Scientist: The target is the sulfur carrier protein ThiS from Veillonella montpellierensis: MKDECTLRINGQMYSYSILLEQLGYDQEKSITLEQLIIGLGYRLERVAVEYNGNIVKRDVWNHTLVVAGSIIEIVSFVGGG

The starting design is an 86-residue minibinder: NPKENREIPVIYRVNGKWLLVRILRGRVIASEELRESEVAAAARRYGIPEHIARLDLGQALDHLVSQGLPLAARALTHFTRDLLRQ

Predicted complex (target, then binder):
Amino acid sequence: MKDECTLRINGQMYSYSILLEQLGYDQEKSITLEQLIIGLGYRLERVAVEYNGNIVKRDVWNHTLVVAGSIIEIVSFVGGG
Amino acid sequence: NPKENREIPVIYRVNGKWLLVRILRGRVIASEELRESEVAAAARRYGIPEHIARLDLGQALDHLVSQGLPLAARALTHFTRDLLRQ
Repeated sequence: MKDECTLRINGQMYSYSILLEQLGYDQEKSITLEQLIIGLGYRLERVAVEYNGNIVKRDVWNHTLVVAGSIIEIVSFVGGG
Repeated sequence: NPKENREIPVIYRVNGKWLLVRILRGRVIASEELRESEVAAAARRYGIPEHIARLDLGQALDHLVSQGLPLAARALTHFTRDLLRQ
């Protein structure tokens, strides 16, 4: 009940469950960084991710779970961001 | 992190540009754009293996994290984000 949790992504606040619904993911599960990046429409090879203050290597994105309350910066660095 | 009490020179490619950035204690203290023809010489000057100096931003960030330089990786990300917003 108490876990109406949020994510801050590129400075914007989201409800975690509502975001998952909008992205077409199971609202009852946490998602990975990879799922978040893809769900938001980024291309994996064109971004860097800072997760709670730390740059996260691309090879672990598919098993890094996004924890409620997290602060995420996704930086696009090639063509239209 | 004591590794980051020294200048960390980074050469990388982003948006068709080559950049040389020098980072100390998680802060960018100098930056310059390089012509592609200058990359090999700059890499030699700063002791950077050429294949590392030719990485794109994402690969360079992965490399910095792998080398135990998290503050440099974060500084490079923030610097490049700010540059791209100009």

Where do they meet?

Colleague: The binder uses mainly its third and fourth helices. They face a target surface with nonpolar Ile55, Val75 and Phe77, acidic Glu50 and Glu73, and basic Lys57 and Arg58. All structures and binding effects here are computed, not measured, and may be mistaken. Each trial alters the template, meaning the best design so far.

Scientist: Binder Ser66, in helix 3, hydrogen-bonds to target Lys57. I claim S66D is predicted to bind better than the template. Agree or disagree?

Colleague: Disagree; it's about equal. The aspartate lies against Lys57 and forms a salt bridge, but the cost of stripping water from the charges may cancel the gain. Serine stays.

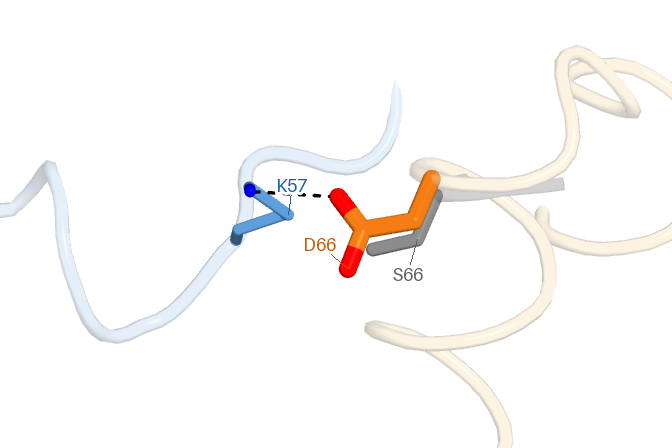
S66D beside target Lys57, with the old side chain gray, the new one orange and the target's residues blue. Here and below, any dashes link polar atoms that lie close in one sampled model; the text goes by what most predictions agree on, which may be fewer bonds.

Scientist: Binder Ala73, in helix 4, rests against target Ile55. So if I introduce A73P, does predicted binding go down?

Colleague: Yes, it drops. Proline still touches Ile55, but it lacks the backbone NH used in helical hydrogen bonding and may strain the helix. We keep alanine.

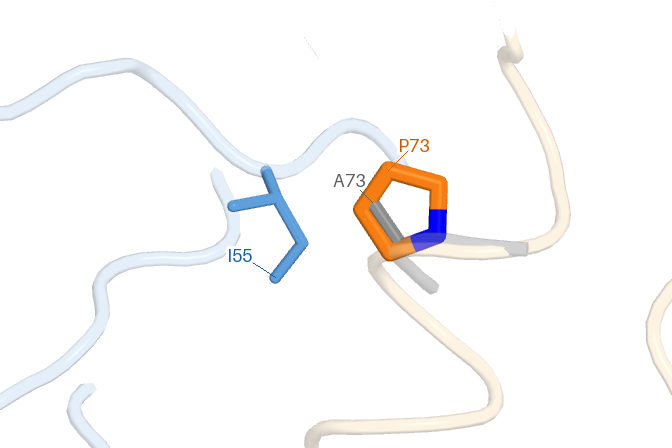
A73P with target Ile55.

Scientist: Binder Val65, in helix 3, nestles against target Ile55 and Lys57. With V65D, would you expect a stronger or weaker binder?

Colleague: Much weaker, and no reliable binding arrangement emerges. Despite the nearby lysine, a carboxylate probably fares badly pressed against nonpolar Ile55. Valine stays.

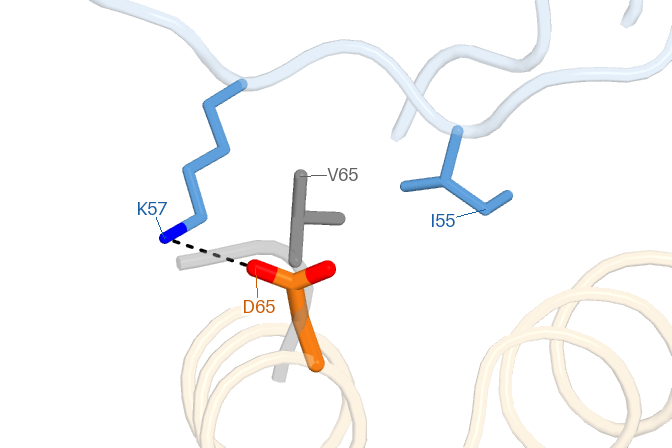
V65D with target Ile55 and Lys57.

Scientist: Binder Leu57, also in helix 3, contacts target Phe77. Which direction does predicted affinity move with L57Y?

Colleague: Steeply downward, so leucine remains. The binder's placement becomes uncertain, leaving no contacts to explain the loss. Perhaps tyrosine's hydroxyl is hard to accommodate in these nonpolar surroundings.

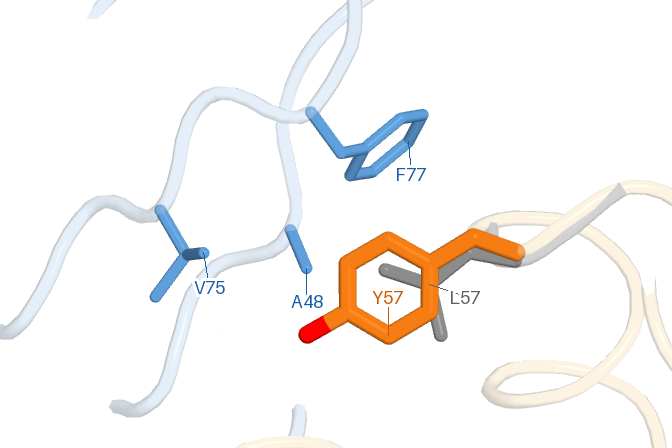
L57Y laid onto the earlier design's pose, with target Ala48, Val75 and Phe77.

Scientist: Back to binder Ala73, against target Ile55. Could A73L give a tighter modelled hold?

Colleague: No, a far looser one, without a dependable pose. Leucine suits both helices and nonpolar neighbors, so I suspect it simply doesn't fit this space. The swap is dropped.

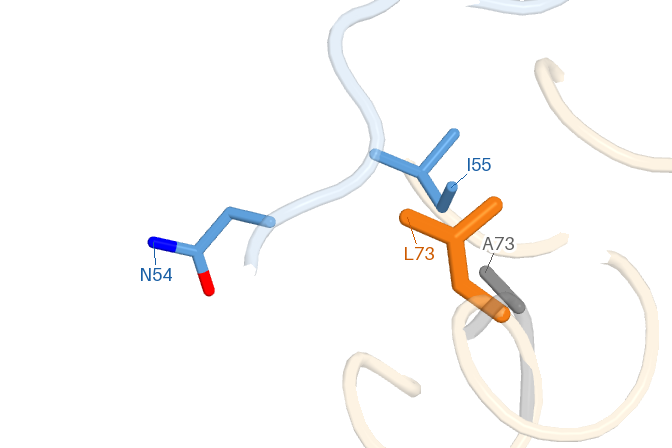
A73L laid onto the earlier design's pose, with target Asn54 and Ile55.

Scientist: Take binder Val65 again, touching target Ile55 and Lys57. Tag the prediction for V65W as better, worse or tie.

Colleague: Worse, by a lot, and the complex can't be modelled with confidence. Taken with the aspartate result, this suggests a spot for something both compact and nonpolar. We keep valine.

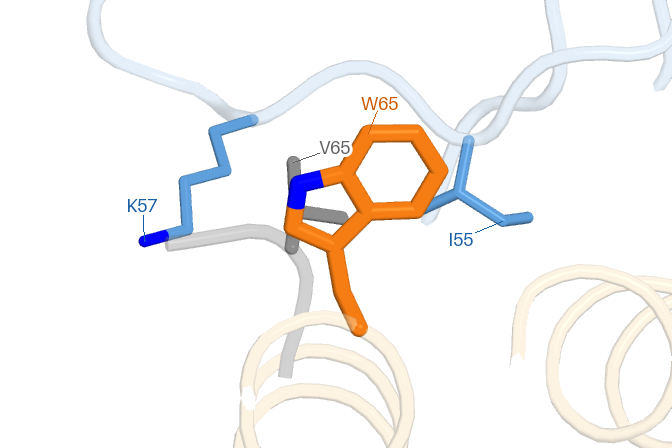
V65W with target Ile55 and Lys57.

Scientist: My next claim is that A73Y, replacing the binder alanine beside target Ile55, improves predicted binding. Do you agree?

Colleague: I disagree; it binds worse in the model and is set aside. Tyrosine touches target Ala48 and Ile55 and hydrogen-bonds to the backbone of Val49, but the binder shifts. Binder Leu61, Asp62 and Val65 pick up contacts, while its Thr77 leaves target Ile55 and its His78 loses a hydrogen bond to target Glu50. The ring seems to make room at its neighbors' expense.

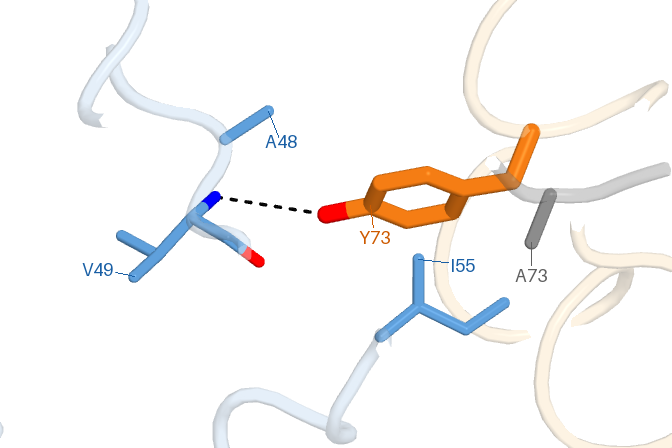
A73Y with target Ala48, Val49 and Ile55.

Scientist: Binder Leu61, in helix 3, only grazes target Ala48 and Ile55. If I put in L61M, does computed binding fall?

Colleague: Yes, sharply, so leucine stays. Methionine settles against Ala48, and the contacts don't account for so large a loss. Leucine's branched shape might help support the binder's own helices.

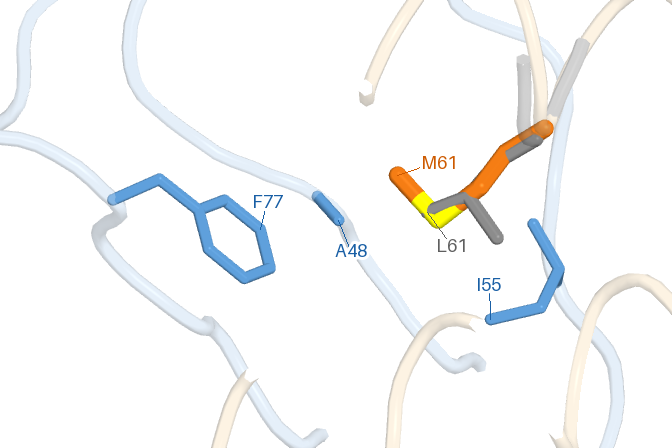
L61M with target Ala48, Ile55 and Phe77.

Scientist: Binder Asp62, in helix 3, lies against target Lys57, hydrogen-bonds to the backbone of target Arg58 and forms a salt bridge with its side chain. Is D62E predicted to be stronger or weaker?

Colleague: Far weaker, with no trustworthy pose. The charge is unchanged, so geometry probably matters: an extra methylene could carry the carboxylate past that backbone. Aspartate is retained.

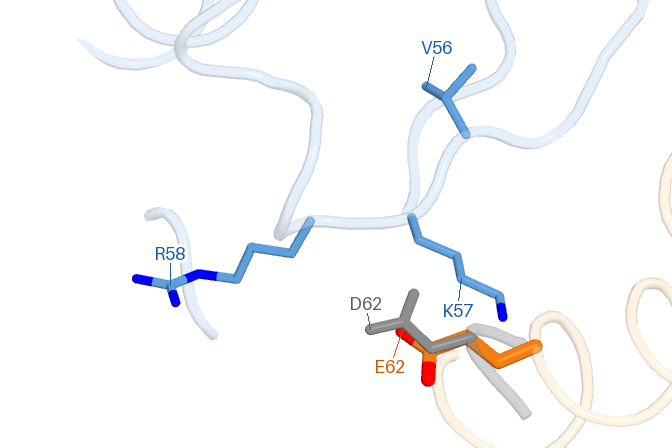
D62E with target Val56, Lys57 and Arg58.

Scientist: At binder Ala73, whose partner is target Ile55, which way does A73W move the expected affinity?

Colleague: Downward. Tryptophan reaches target Ala48, Glu50 and Ile55, and the binder shifts. Its Leu61 and Thr77 now meet target Phe77, but Thr77 leaves Ile55, and binder Asp62 and His78 lose hydrogen bonds. The large rings cost less than leucine, so size alone doesn't set the penalty, but alanine appears to seat the helix best. It stays.

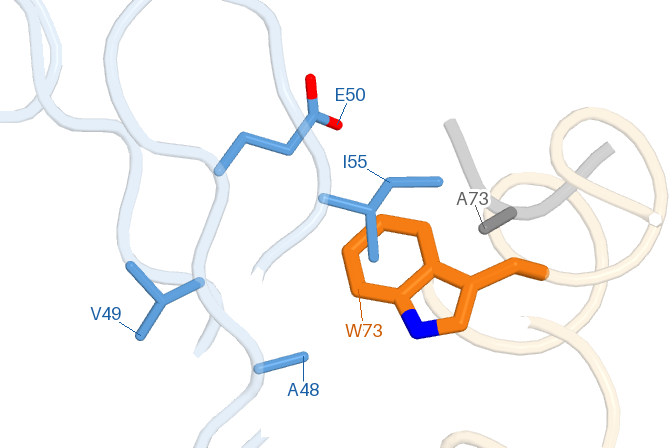
A73W with target Ala48, Val49, Glu50 and Ile55.

Scientist: Binder Asn1, in the loop at the chain's start, makes no lasting contact with the target. Could N1S tighten the predicted hold?

Colleague: Yes, it gives a tighter one, and N1S enters the template. Serine has no steady target contact either, so the interface offers no explanation.

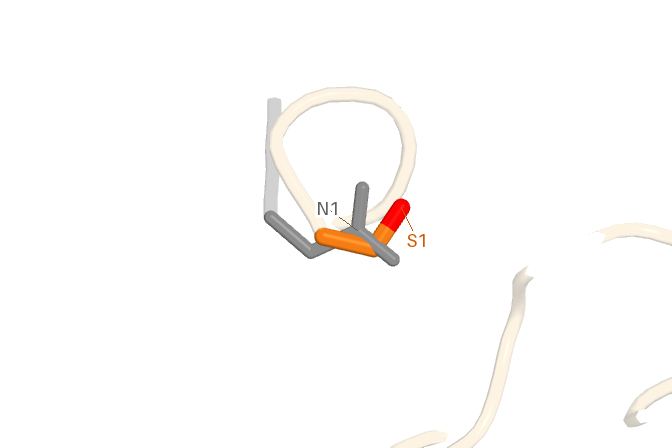
N1S, with no target residue close enough to be drawn.

Scientist: Binder His78, in helix 4, hydrogen-bonds to target Glu50. How would you tag H78R in the predictions: better, worse or tie?

Colleague: Better. Arginine forms a salt bridge with Glu50, while binder Arg74 gives up its own bridge to that residue. Histidine is often neutral, so a dependable positive charge here probably suits the glutamate more. The template now carries N1S and H78R.

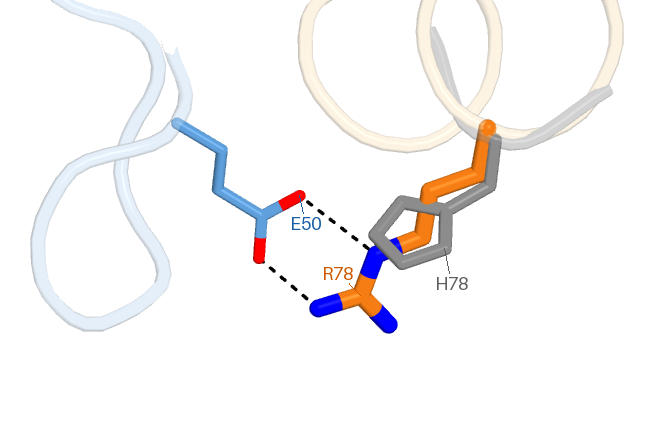
H78R with target Glu50.

Scientist: Binder Arg74, in helix 4, still leans on target Glu50 and hydrogen-bonds to the backbone of Gly53. Suppose I claim R74T is the better predicted binder. Agree or disagree?

Colleague: Disagree; it comes out worse. Threonine only brushes target Glu50, Gly53, Asn54 and Ile55. It seems too short to do arginine's job, so Arg74 stays, useful even without its salt bridge.

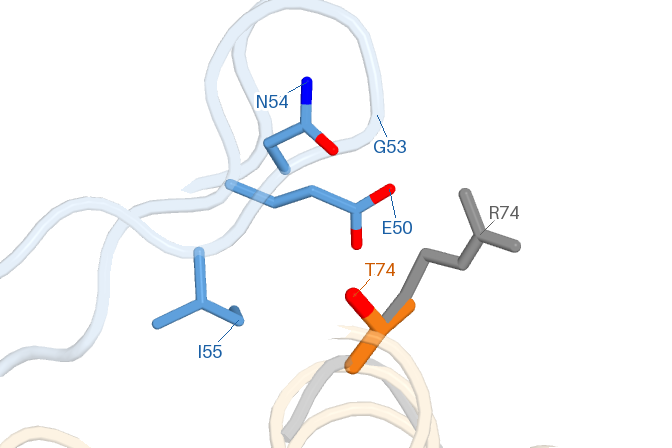
R74T with target Glu50, Gly53, Asn54 and Ile55.

Scientist: In this template, binder Asp62 touches target Lys57 and hydrogen-bonds to the Arg58 backbone. Does modelled binding go down with D62W?

Colleague: Yes, it plunges, and no convincing bound arrangement appears. Like glutamate, tryptophan probably can't reproduce aspartate's short reach to the backbone, and it also removes the charge near two basic residues. We keep aspartate.

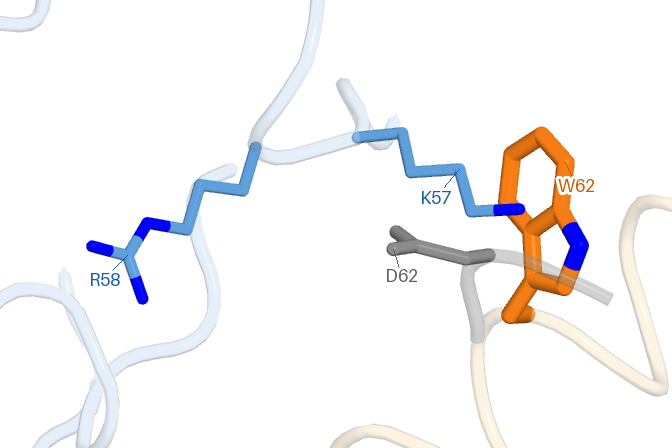
D62W with target Lys57 and Arg58.

Scientist: Binder Arg81, in helix 4, makes a salt bridge with target Glu73 and lies across Val75. Would you call R81Y a stronger or weaker binder in the model?

Colleague: Weaker by a wide margin, so arginine remains. Tyrosine touches target Val75 and Ser76, but the salt bridge is gone. Binder Thr80 also gains contact with target Phe77 as binder Val14 loses it. Arginine likely suits this spot by offering a charged tip to Glu73 and a hydrocarbon stem to Val75.

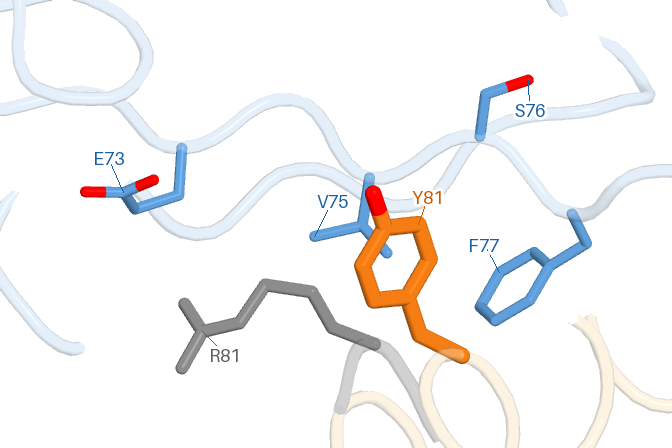
R81Y with target Glu73, Val75, Ser76 and Phe77.

Scientist: Binder Thr77, in helix 4, sits against target Ile55 and Val75. Where does predicted affinity go with T77F?

Colleague: Upward, and T77F joins the template. The ring keeps those contacts and extends to target Ala48, Val49, Glu50 and Glu73. Elsewhere, binder Asp56 meets the target's Phe77, and binder Arg85 gains a hydrogen bond to target Asn10 and a salt bridge with Glu73. Phenylalanine probably covers a patch of the target's strands that threonine leaves partly empty.

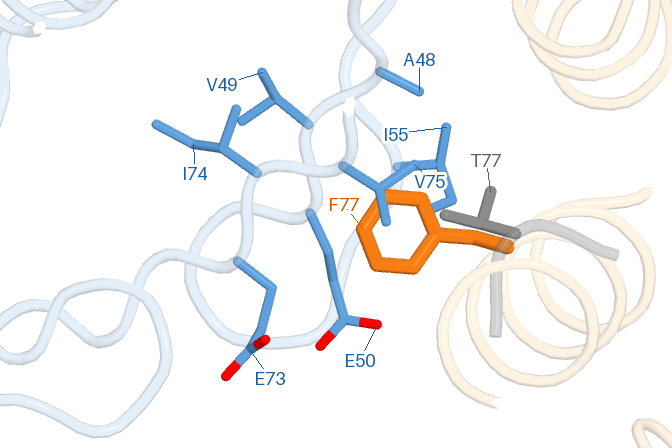
T77F with target Ala48, Val49, Glu50, Ile55, Glu73, Ile74 and Val75.

Scientist: Binder Arg78 has its salt bridge with target Glu50. Could R78K give a firmer computed grip?

Colleague: No, the grip stays similar, and we keep arginine. Lysine preserves the bridge, though binder Arg74 loses touch with Glu50 and binder Arg85 loses a hydrogen bond to the backbone of target Ile74. Positive charge seems to be what counts at 78.

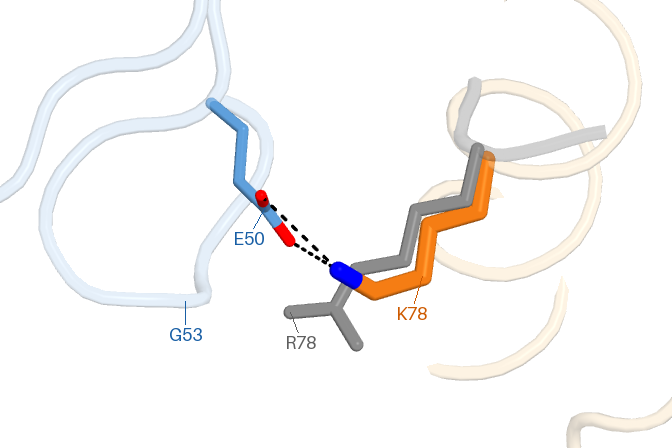
R78K with target Glu50 and Gly53.

Scientist: Binder Leu57 lies against target Phe77. Is the prediction for L57F better, worse or a tie?

Colleague: A tie, so leucine stays. Phenylalanine touches target Ala48 and Phe77. Binder Asn15 gains a backbone-to-backbone hydrogen bond with target Val78, and binder Asp56 meets target Gly79, without net benefit. Since a ring fits, tyrosine's trouble may lie in its hydroxyl, although that trial uses an earlier template.

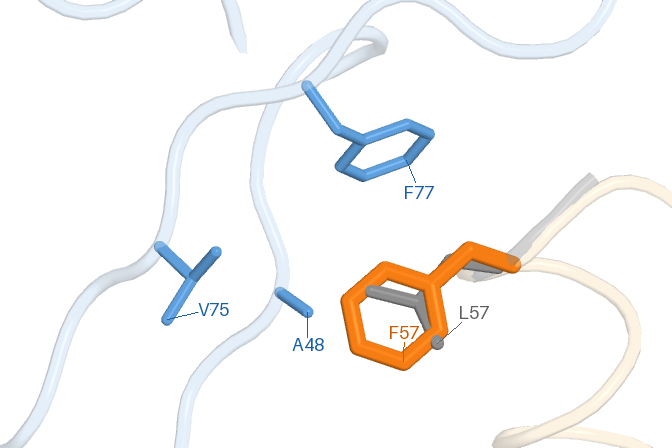
L57F with target Ala48, Val75 and Phe77.

Scientist: Which design is best overall?

Colleague: The one carrying N1S, H78R and T77F, which is predicted to bind far better than the start, with a confidently modelled interface: SPKENREIPVIYRVNGKWLLVRILRGRVIASEELRESEVAAAARRYGIPEHIARLDLGQALDHLVSQGLPLAARALFRFTRDLLRQ

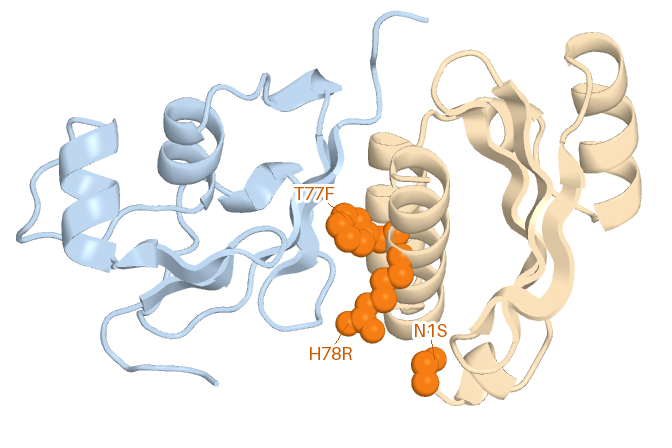
The whole final complex, with the target pale blue, the binder pale orange and the side chains that differ from the start as orange spheres.

Scientist: So what does this target want from a binder?

Colleague: The predictions favor a nonpolar center bordered by well-placed charges. At the center, they favor phenylalanine at binder 77, spread across target Ala48, Ile55 and Val75, with alanine at 73, valine at 65 and leucine at 61 around target Ile55. Binder 57 takes leucine or phenylalanine against target Phe77, which binder Val14 and Leu84 also contact.

On the acidic side, they favor arginine or lysine at binder 78 for target Glu50, arginine at 74 to reach the Gly53 backbone, and arginine at 81 for Glu73, backed by binder Arg85. On the basic side, binder 62 needs aspartate's short reach to the Arg58 backbone, while 66 accepts serine or aspartate beside Lys57. Serine at binder 1 is favored too, for no evident interface reason.

They argue against proline or bulk at binder 73, aspartate or tryptophan at 65, longer side chains at 62, methionine at 61, threonine at 74, and tyrosine at 57 or 81. Extra contacts are no guarantee of better predicted binding, especially when making them pushes the binder out of position.